Student: The target is SscA, a secretion system chaperone from Paludibacterium, or possibly one domain of it.

Its sequence: MRTTATLAEYLHQGVTLQALLDIDPADLDTVYASACQLFERQDFAGAKKPLVLLTRLSHWQFDYWLALGLTCQRLGEHEEAIHSFSQSAKLCMEDPRSAYFAGLSLHVLKQHASARLAFDTVLALCASKPQHQALKQKARQMLDLCREECP

The starting 64-residue minibinder: MKKEIELLFEKLEELFKKIFKLAYYLENGGDKSGEKLLEELLKEFKPFIKKFIKAFKKIFKEKK

In silico complex, binder last:
């Protein structure tokens, strides 16, 4: 057994580029806050590049993937959005937002079976939790819209 | 400044792709001499990240 891992082994094990390169996490926080401000100003193209960088540097951050997915969604880049939401879902399985937003993009792409599965997942994750009831209701409304006889 | 950010991002994407392609090669039976090249790519990557972060932070302090 080796006592020291190689750089390739560290990357394979999931060590972030932020950690390997000793990049100050406060710098990432600042970039994230600025990207969110661009998003709030509806500059989605401007928000995308820094969010892509953040997900590459710190790929275990739920918020970075969720924000990237939302930004791609607003840009009409639904395949990229779904990929980003799949990453955020893996990082926090109990947060129904990833499945909800993925469902919206799947619906736009007319991937009806997958969209229904995503919204059913939202219902299951929301369950009877009071903090999720608004999102649960939105998911039910989307399931009604996903019926093939309701264009 | 907007053009500078775009050029920095393009370079970062190029380096990112090279880094992960090489790391994948090394982990899947590639020649271990490539570890030195991977180290060199990571050393090249870091200053472009810092330039991008600095340029991006500057956008909001000056424009609003």
């Amino acid at each position: 057994m080796r006592t020291t891992a190689t750089l390739a082994e560290y990357l394979h094990q999931g060590v972030t580029l932020q950690a390997l390169l000793d990049i100050d996490p406060a710098d990432l926080d600042t970039v994230y806050a600025s990207a969110c401000q661009l998003f709030e100003r509806q500059d989605f193209a401007g928000a995308k590049k820094p969010l892509v960088l953040l997900t590459r540097l710190s790929h275990w951050q739920f918020d970075y993937w969720l924000a990237l997915g939302l930004t791609c969604q607003r840009l009409g880049e639904h395949e990229e959005a779904i990929h980003s939401f799949s990453q955020s879902a893996k990082l926090c399985m109990e947060d129904p937002r990833s499945a909800y937003f993925a469902g919206l993009s799947l619906h736009v792409l007319k991937q009806h079976a997958s969209a229904r599965l995503a919204f059913d997942t939202v219902l299951a994750l929301c369950a009877s939790k009071p903090q999720h009831q608004a999102l649960k209701q939105k998911a039910r409304q989307m399931l009604d819209l996903c019926r093939e006889e309701c264009p | 400044m907007k053009k500078e950010i775009e050029l920095l991002f393009e370079k970062l994407e190029e380096l990112f792709k090279k880094i992960f392609k090489l790391a994948y090669y090394l982990e899947n039976g590639g020649d271990k001499s490539g570890e030195k090249l991977l180290e060199e790519l990571l050393k090249e990557f870091k200053p472009f990240i810092k330039k991008f972060i600095k340029a991006f932070k500057k956008i909001f302090k000056e424009k609003k």

What is the site like?

Tutor: It is mostly helical. The binder's two helices cover target leucines, including Leu7, Leu21 and Leu53, amid polar residues such as Thr6, His12 and Asp27. Every structure here is a model, and every binding outcome is predicted from those models rather than measured.

Student: The starting design is our baseline, and all swaps are in the binder. What happens with phenylalanine 9 to leucine, phenylalanine 16 to tyrosine, glutamate 35 to lysine and phenylalanine 56 to alanine?

Tutor: That design is a much poorer predicted binder, with no reliable placement on the target. The original residues touch target Val52, Arg56, Thr6 and Pro50, among others, so no single swap can be blamed.

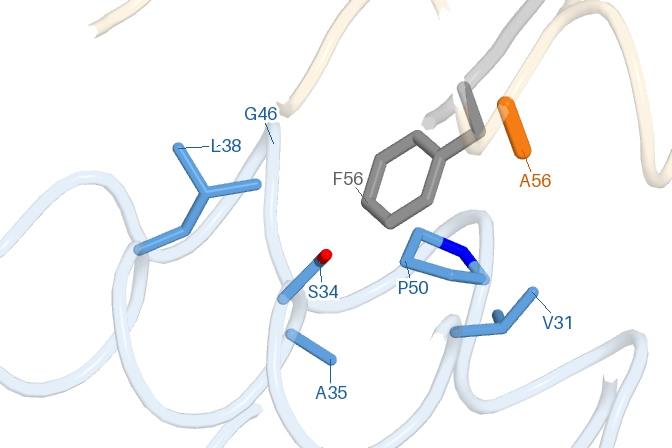
Phenylalanine 56 to alanine is shown near target Val31, Ser34, Leu38 and Pro50, with old side chains gray, new ones orange and target residues blue. These views use one predicted model apiece and draw its polar contacts as dashes; a bond that most other predictions lack is treated as absent in the text.

Student: And glutamate 35 to aspartate with lysine 64 to alanine?

Tutor: Predicted binding is poorer. Glu35 hydrogen-bonds to target Thr6, which the shorter aspartate apparently cannot reach. Position 64 only grazes target Arg41 either way.

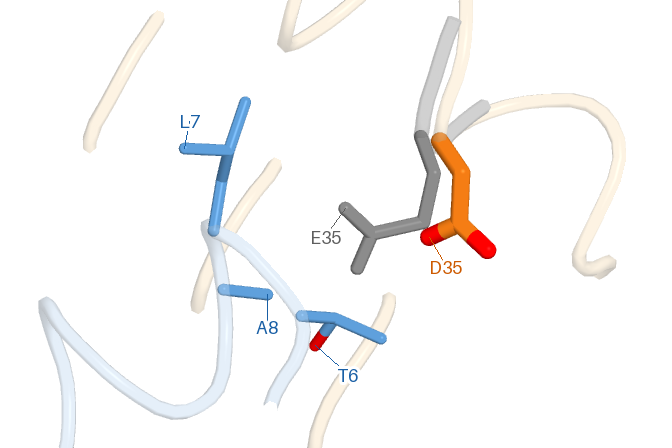
Glutamate 35 to aspartate appears beside target Thr6, Leu7 and Ala8.

Student: What about phenylalanine 9 to histidine, alanine 23 to asparagine, leucine 42 to lysine and isoleucine 53 to phenylalanine?

Tutor: It is a far poorer predicted binder, and its position is uncertain. Putting a charge where Leu42 meets target Leu7 and Leu21 is one plausible cause.

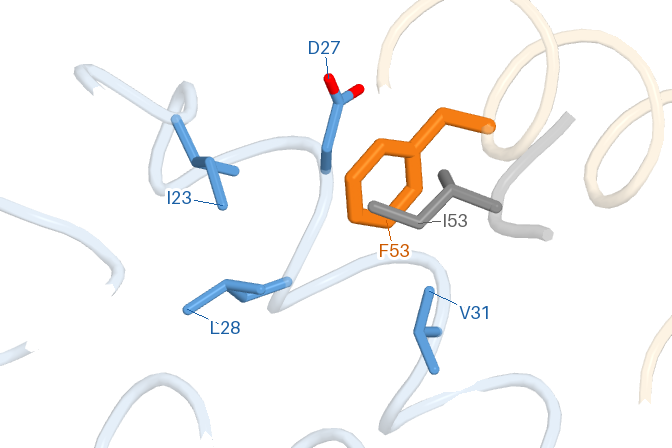
Isoleucine 53 to phenylalanine is drawn with target Ile23, Asp27 and Val31.

Student: Glutamate 35 to methionine and phenylalanine 52 to methionine?

Tutor: These give a much poorer predicted binder. Met35 loses the hydrogen bond to target Thr6. Phe52 rests against target Lys49, Pro50 and Leu53, whereas Met52 merely brushes Leu53.

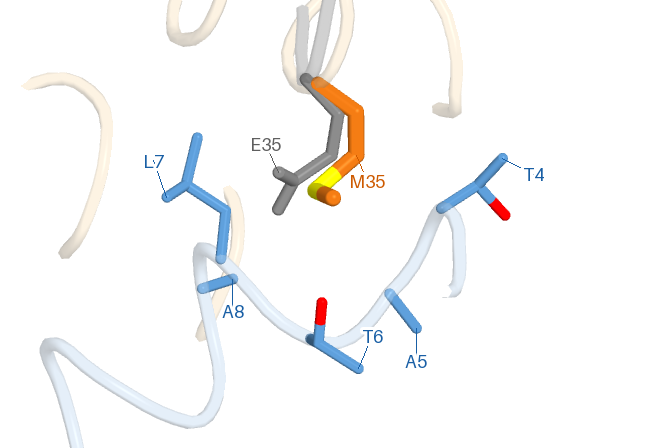
Glutamate 35 to methionine is shown by target Thr6, Leu7 and Ala8.

Student: How about leucine 12 to alanine, isoleucine 19 to phenylalanine, glutamate 27 to glutamine and phenylalanine 52 to glutamine?

Tutor: Again, a far poorer predicted binder. Phe19 gains target Leu17 and Leu20, and Gln27 shifts to the backbone of target Leu11. But Ala12 loses target Leu53, which is all Gln52 keeps, and those losses may outweigh the gains.

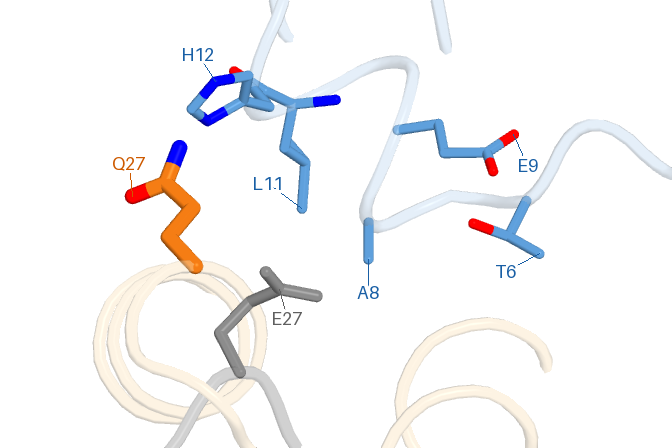
Glutamate 27 to glutamine appears near target Glu9, Leu11 and His12.

Student: Glutamate 35 to alanine with leucine 42 to valine?

Tutor: Predicted binding is much poorer. Ala35 cannot hydrogen-bond to target Thr6. Val42 still meets target Leu7 and Leu21, though perhaps less snugly.

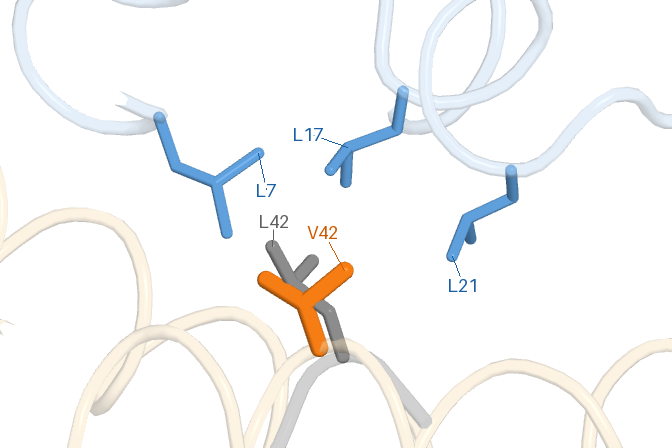
Leucine 42 to valine is drawn with target Leu7, Leu17 and Leu21.

Student: What do leucine 26 to glutamine and glutamate 39 to aspartate do?

Tutor: They make a far poorer predicted binder. The positions keep their respective target partners, Ala8 and Leu7, but the unchanged Glu35 loses its bond to target Thr6, which may contribute.

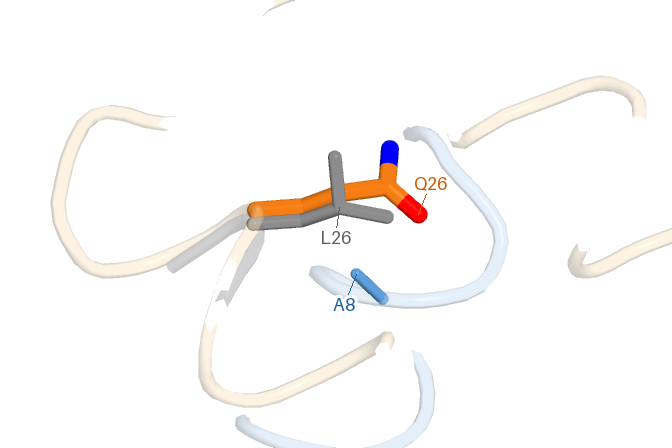
Leucine 26 to glutamine is shown beside target Ala8.

Student: Leucine 42 to isoleucine and phenylalanine 60 to histidine?

Tutor: This is a poorer predicted binder. Ile42 keeps the same neighbors. His60 gains hydrogen bonds to target Ser34 and Gln37 but leaves target Leu38, suggesting that nonpolar contact is worth more here.

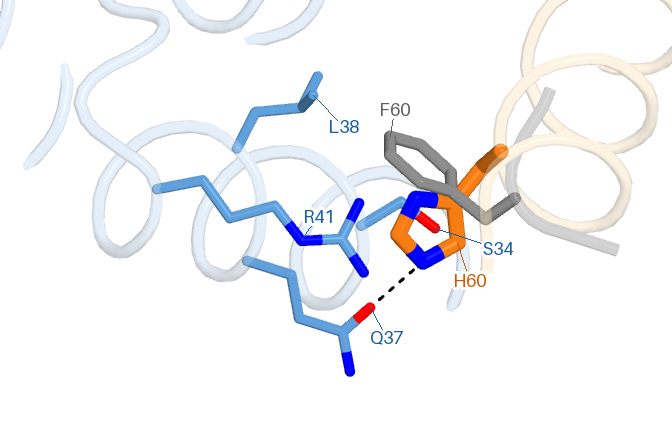
Phenylalanine 60 to histidine appears with target Ser34, Gln37 and Leu38.

Student: And isoleucine 19 to valine, glutamate 35 to phenylalanine, glutamate 39 to lysine and phenylalanine 56 to proline?

Tutor: Predicted binding is far poorer, with no trustworthy arrangement of the complex. Proline may disrupt the second helix, and Phe35 cannot replace glutamate's hydrogen bond.

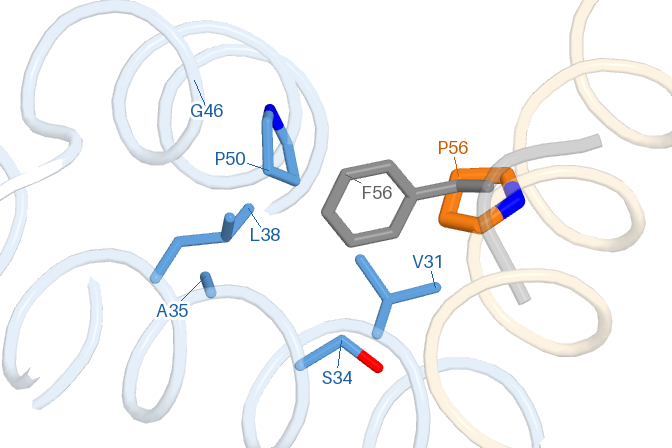
Phenylalanine 56 to proline is drawn near target Val31, Ser34, Leu38 and Pro50.

Student: What about glutamate 27 to tyrosine with phenylalanine 60 to methionine?

Tutor: This is a better predicted binder, and both swaps enter the baseline. Glu27 sits close to target Glu9, a like charge. Tyr27 removes that repulsion and hydrogen-bonds to target His12 while lying against it. Met60 preserves the contacts with target Ser34 and Leu38. Tyrosine offers the clearer explanation, but neither swap is tested alone.

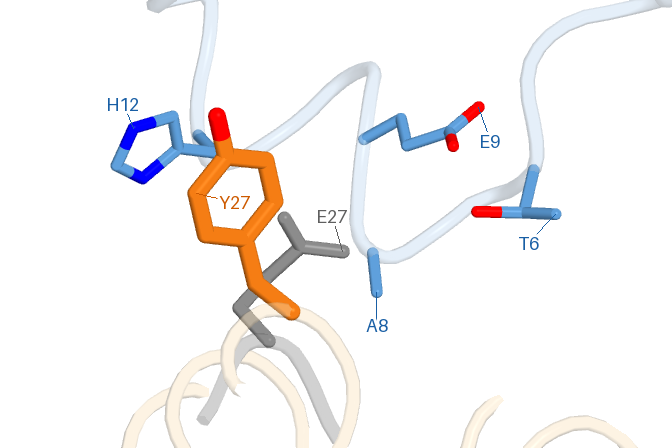
Glutamate 27 to tyrosine is shown beside target Glu9 and His12.

Student: From that baseline, tyrosine 25 to alanine and isoleucine 49 to phenylalanine?

Tutor: The result is a poorer predicted binder. Position 25 stays off the interface. Phe49 adds target Leu28 to Ile23 and Leu57, but its bulk may shift the helix, since the salt bridge to target Asp27 passes from binder Lys57 to Lys50.

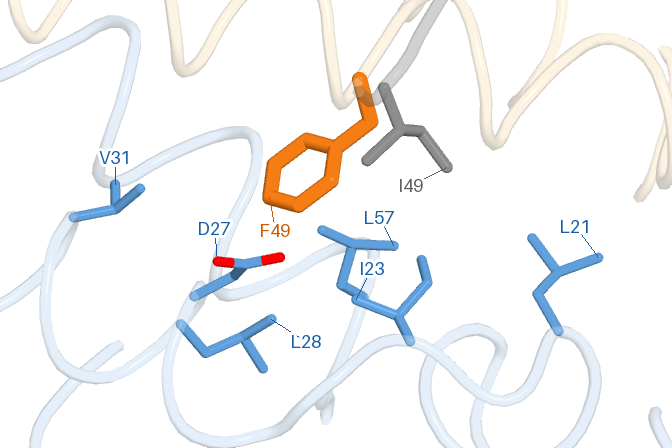
Isoleucine 49 to phenylalanine appears among target Ile23, Asp27, Leu28 and Leu57.

Student: Phenylalanine 45 to arginine, lysine 46 to glutamate, phenylalanine 52 to leucine and phenylalanine 56 to arginine?

Tutor: That makes a much poorer predicted binder, which cannot be placed reliably. Arginines probably suit the largely nonpolar surroundings badly, and glutamate cannot donate Lys46's hydrogen bond to the backbone of target Leu21.

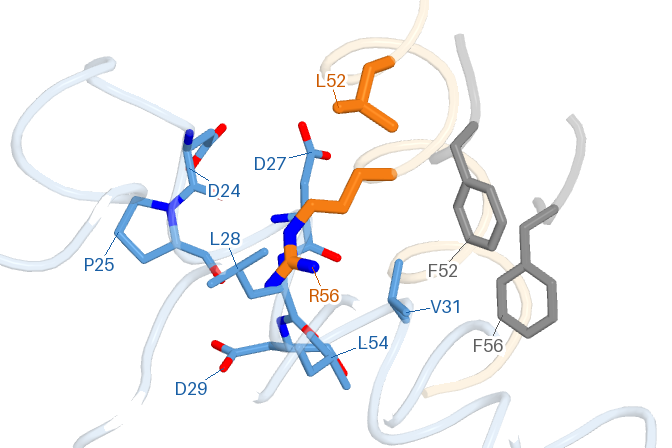
Phenylalanine 56 to arginine and phenylalanine 52 to leucine are overlaid on the earlier design's pose, with target Asp27, Leu28, Val31 and Leu54.

Student: How about phenylalanine 20 to glutamine, phenylalanine 45 to tryptophan, phenylalanine 52 to leucine and methionine 60 to glutamine?

Tutor: Predicted binding is poorer. Positions 20 and 45 lose steady contact, including with target Leu17, and Leu52 only skims target Leu53. Gln60 trades target Leu38 for Gln37, much as histidine does.

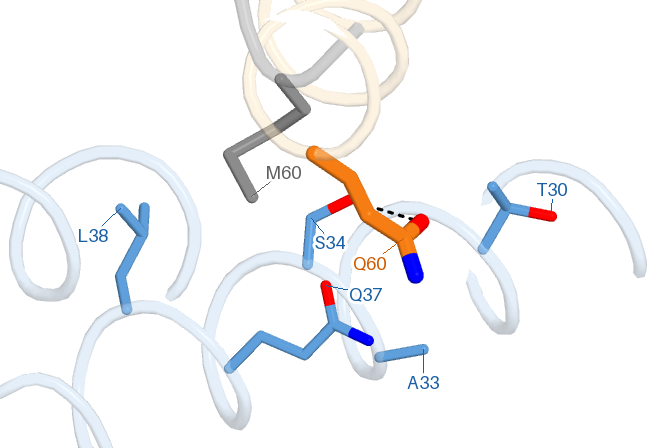
Methionine 60 to glutamine is drawn with target Ser34, Gln37 and Leu38.

Student: Leucine 12 to valine and phenylalanine 56 to tyrosine?

Tutor: It is a poorer predicted binder. Val12 hardly reaches target Leu53, and Tyr56 keeps target Pro50 but loses Val31, Ser34 and Leu38. Binder Met60 also leaves target Leu38, and binder Lys63 loses its salt bridge to target Asp43.

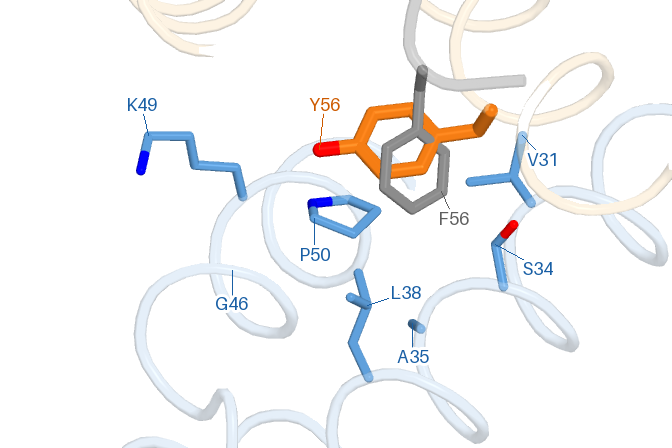
Phenylalanine 56 to tyrosine is shown near target Val31, Ser34, Leu38 and Pro50.

Student: And phenylalanine 9 to methionine with leucine 38 to isoleucine?

Tutor: These also yield a poorer predicted binder. Met9 keeps target Lys49 and Val52 and adds Leu53, while Ile38 retains target Leu7 and Ala8. The contacts don't explain the decline.

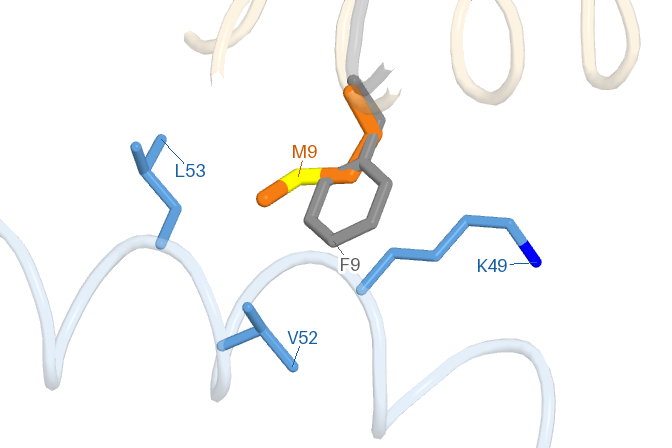
Phenylalanine 9 to methionine appears beside target Lys49, Val52 and Leu53.

Student: Phenylalanine 20 to histidine and phenylalanine 56 to valine?

Tutor: Predicted binding is about unchanged, and the baseline stays. His20 loses target Leu11 and Leu17, and Val56 only grazes target Ser34 and Pro50. The contacts don't explain this tolerance, but neither ring seems indispensable.

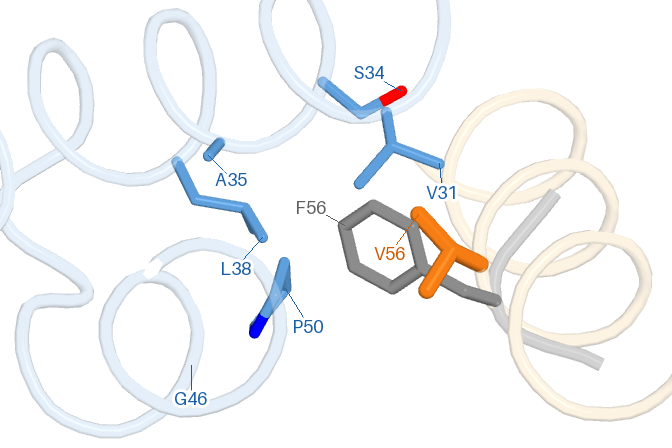
Phenylalanine 56 to valine is drawn with target Val31, Ser34, Leu38 and Pro50.

Student: What about leucine 12 to glutamine, alanine 23 to arginine, isoleucine 53 to valine and lysine 57 to serine?

Tutor: This design is a far poorer predicted binder. Arg23 gains a hydrogen bond to target His59, but Gln12 loses target Leu53, Val53 loses target Val31, and Ser57 cannot form the salt bridge to target Asp27. Binder Tyr27's bond to target His12 disappears too.

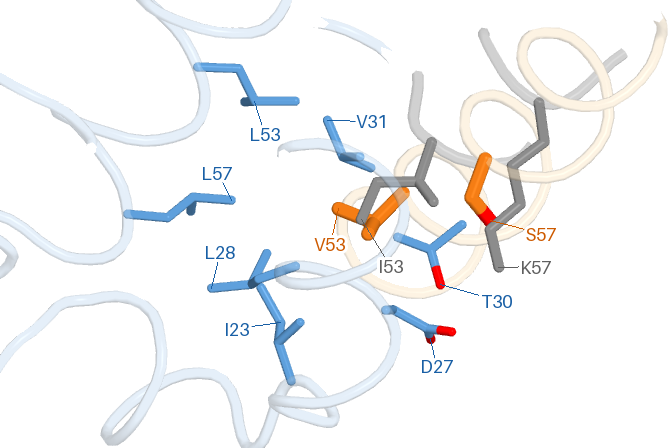
Isoleucine 53 to valine and lysine 57 to serine are shown by target Asp27, Thr30 and Val31.

Student: And methionine 1 to glycine, phenylalanine 16 to tryptophan, phenylalanine 45 to leucine and phenylalanine 52 to tyrosine?

Tutor: Together they make a better predicted binder, which becomes the baseline. Trp16 leaves target Leu17 and spans Val52, Leu53 and Arg56. Leu45 keeps only target Leu21, Tyr52 only target Leu53, and position 1 stays off the interface. Binder Leu12 loses target Leu53, and binder Glu13 its salt bridge to target Arg56. Tryptophan's broad ring may compensate, though no design isolates it.

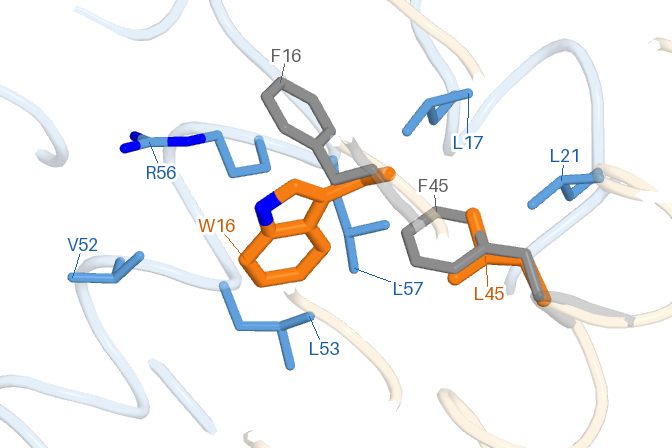
Phenylalanine 16 to tryptophan and phenylalanine 45 to leucine appear among target Leu17, Leu21, Val52, Leu53 and Arg56.

Student: Which design is best overall?

Tutor: That last one, carrying Gly1, Trp16, Tyr27, Leu45, Tyr52 and Met60. It is a far better predicted binder than the start, with a confidently modeled interface.

Its sequence: GKKEIELLFEKLEELWKKIFKLAYYLYNGGDKSGEKLLEELLKELKPFIKKYIKAFKKIMKEKK

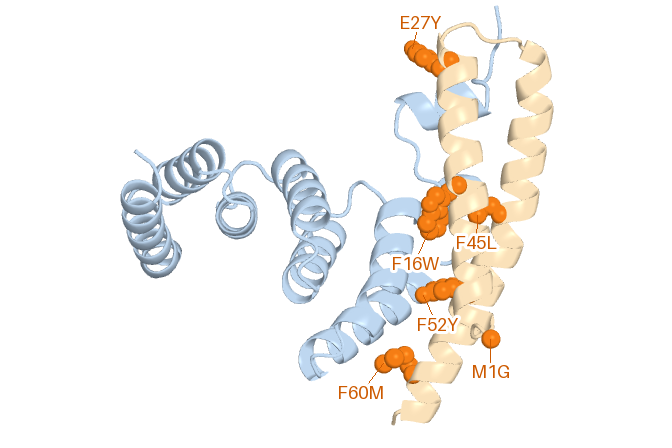
The final complex shows the target in pale blue, the binder in pale orange and side chains differing from the start as orange spheres.

Student: So what does this target want from a binder?

Tutor: The predictions favor broad nonpolar coverage, though grouped swaps leave individual roles uncertain. On the binder's first helix, that means aromatic Phe9 and Trp16 around target Val52, Leu26 on target Ala8, and neutral Tyr27 bonding to target His12. On the second, Leu38, Leu42 and Leu45 cover target Leu7 and Leu21, Ile49 and Ile53 meet target Ile23 and Val31, Tyr52 touches target Leu53, and Met60 reaches target Leu38.

The favored polar links are binder Glu35 to target Thr6, Lys46 to the target Leu21 backbone, Lys57 to target Asp27 and Lys63 to target Asp43. Every design replacing Glu35 is a poorer predicted binder, while positions 20 and 56 allow some latitude. The predictions argue against charges on the nonpolar patches, proline within a helix, an acid beside target Glu9, and trading position 60's nonpolar contact for polar ones.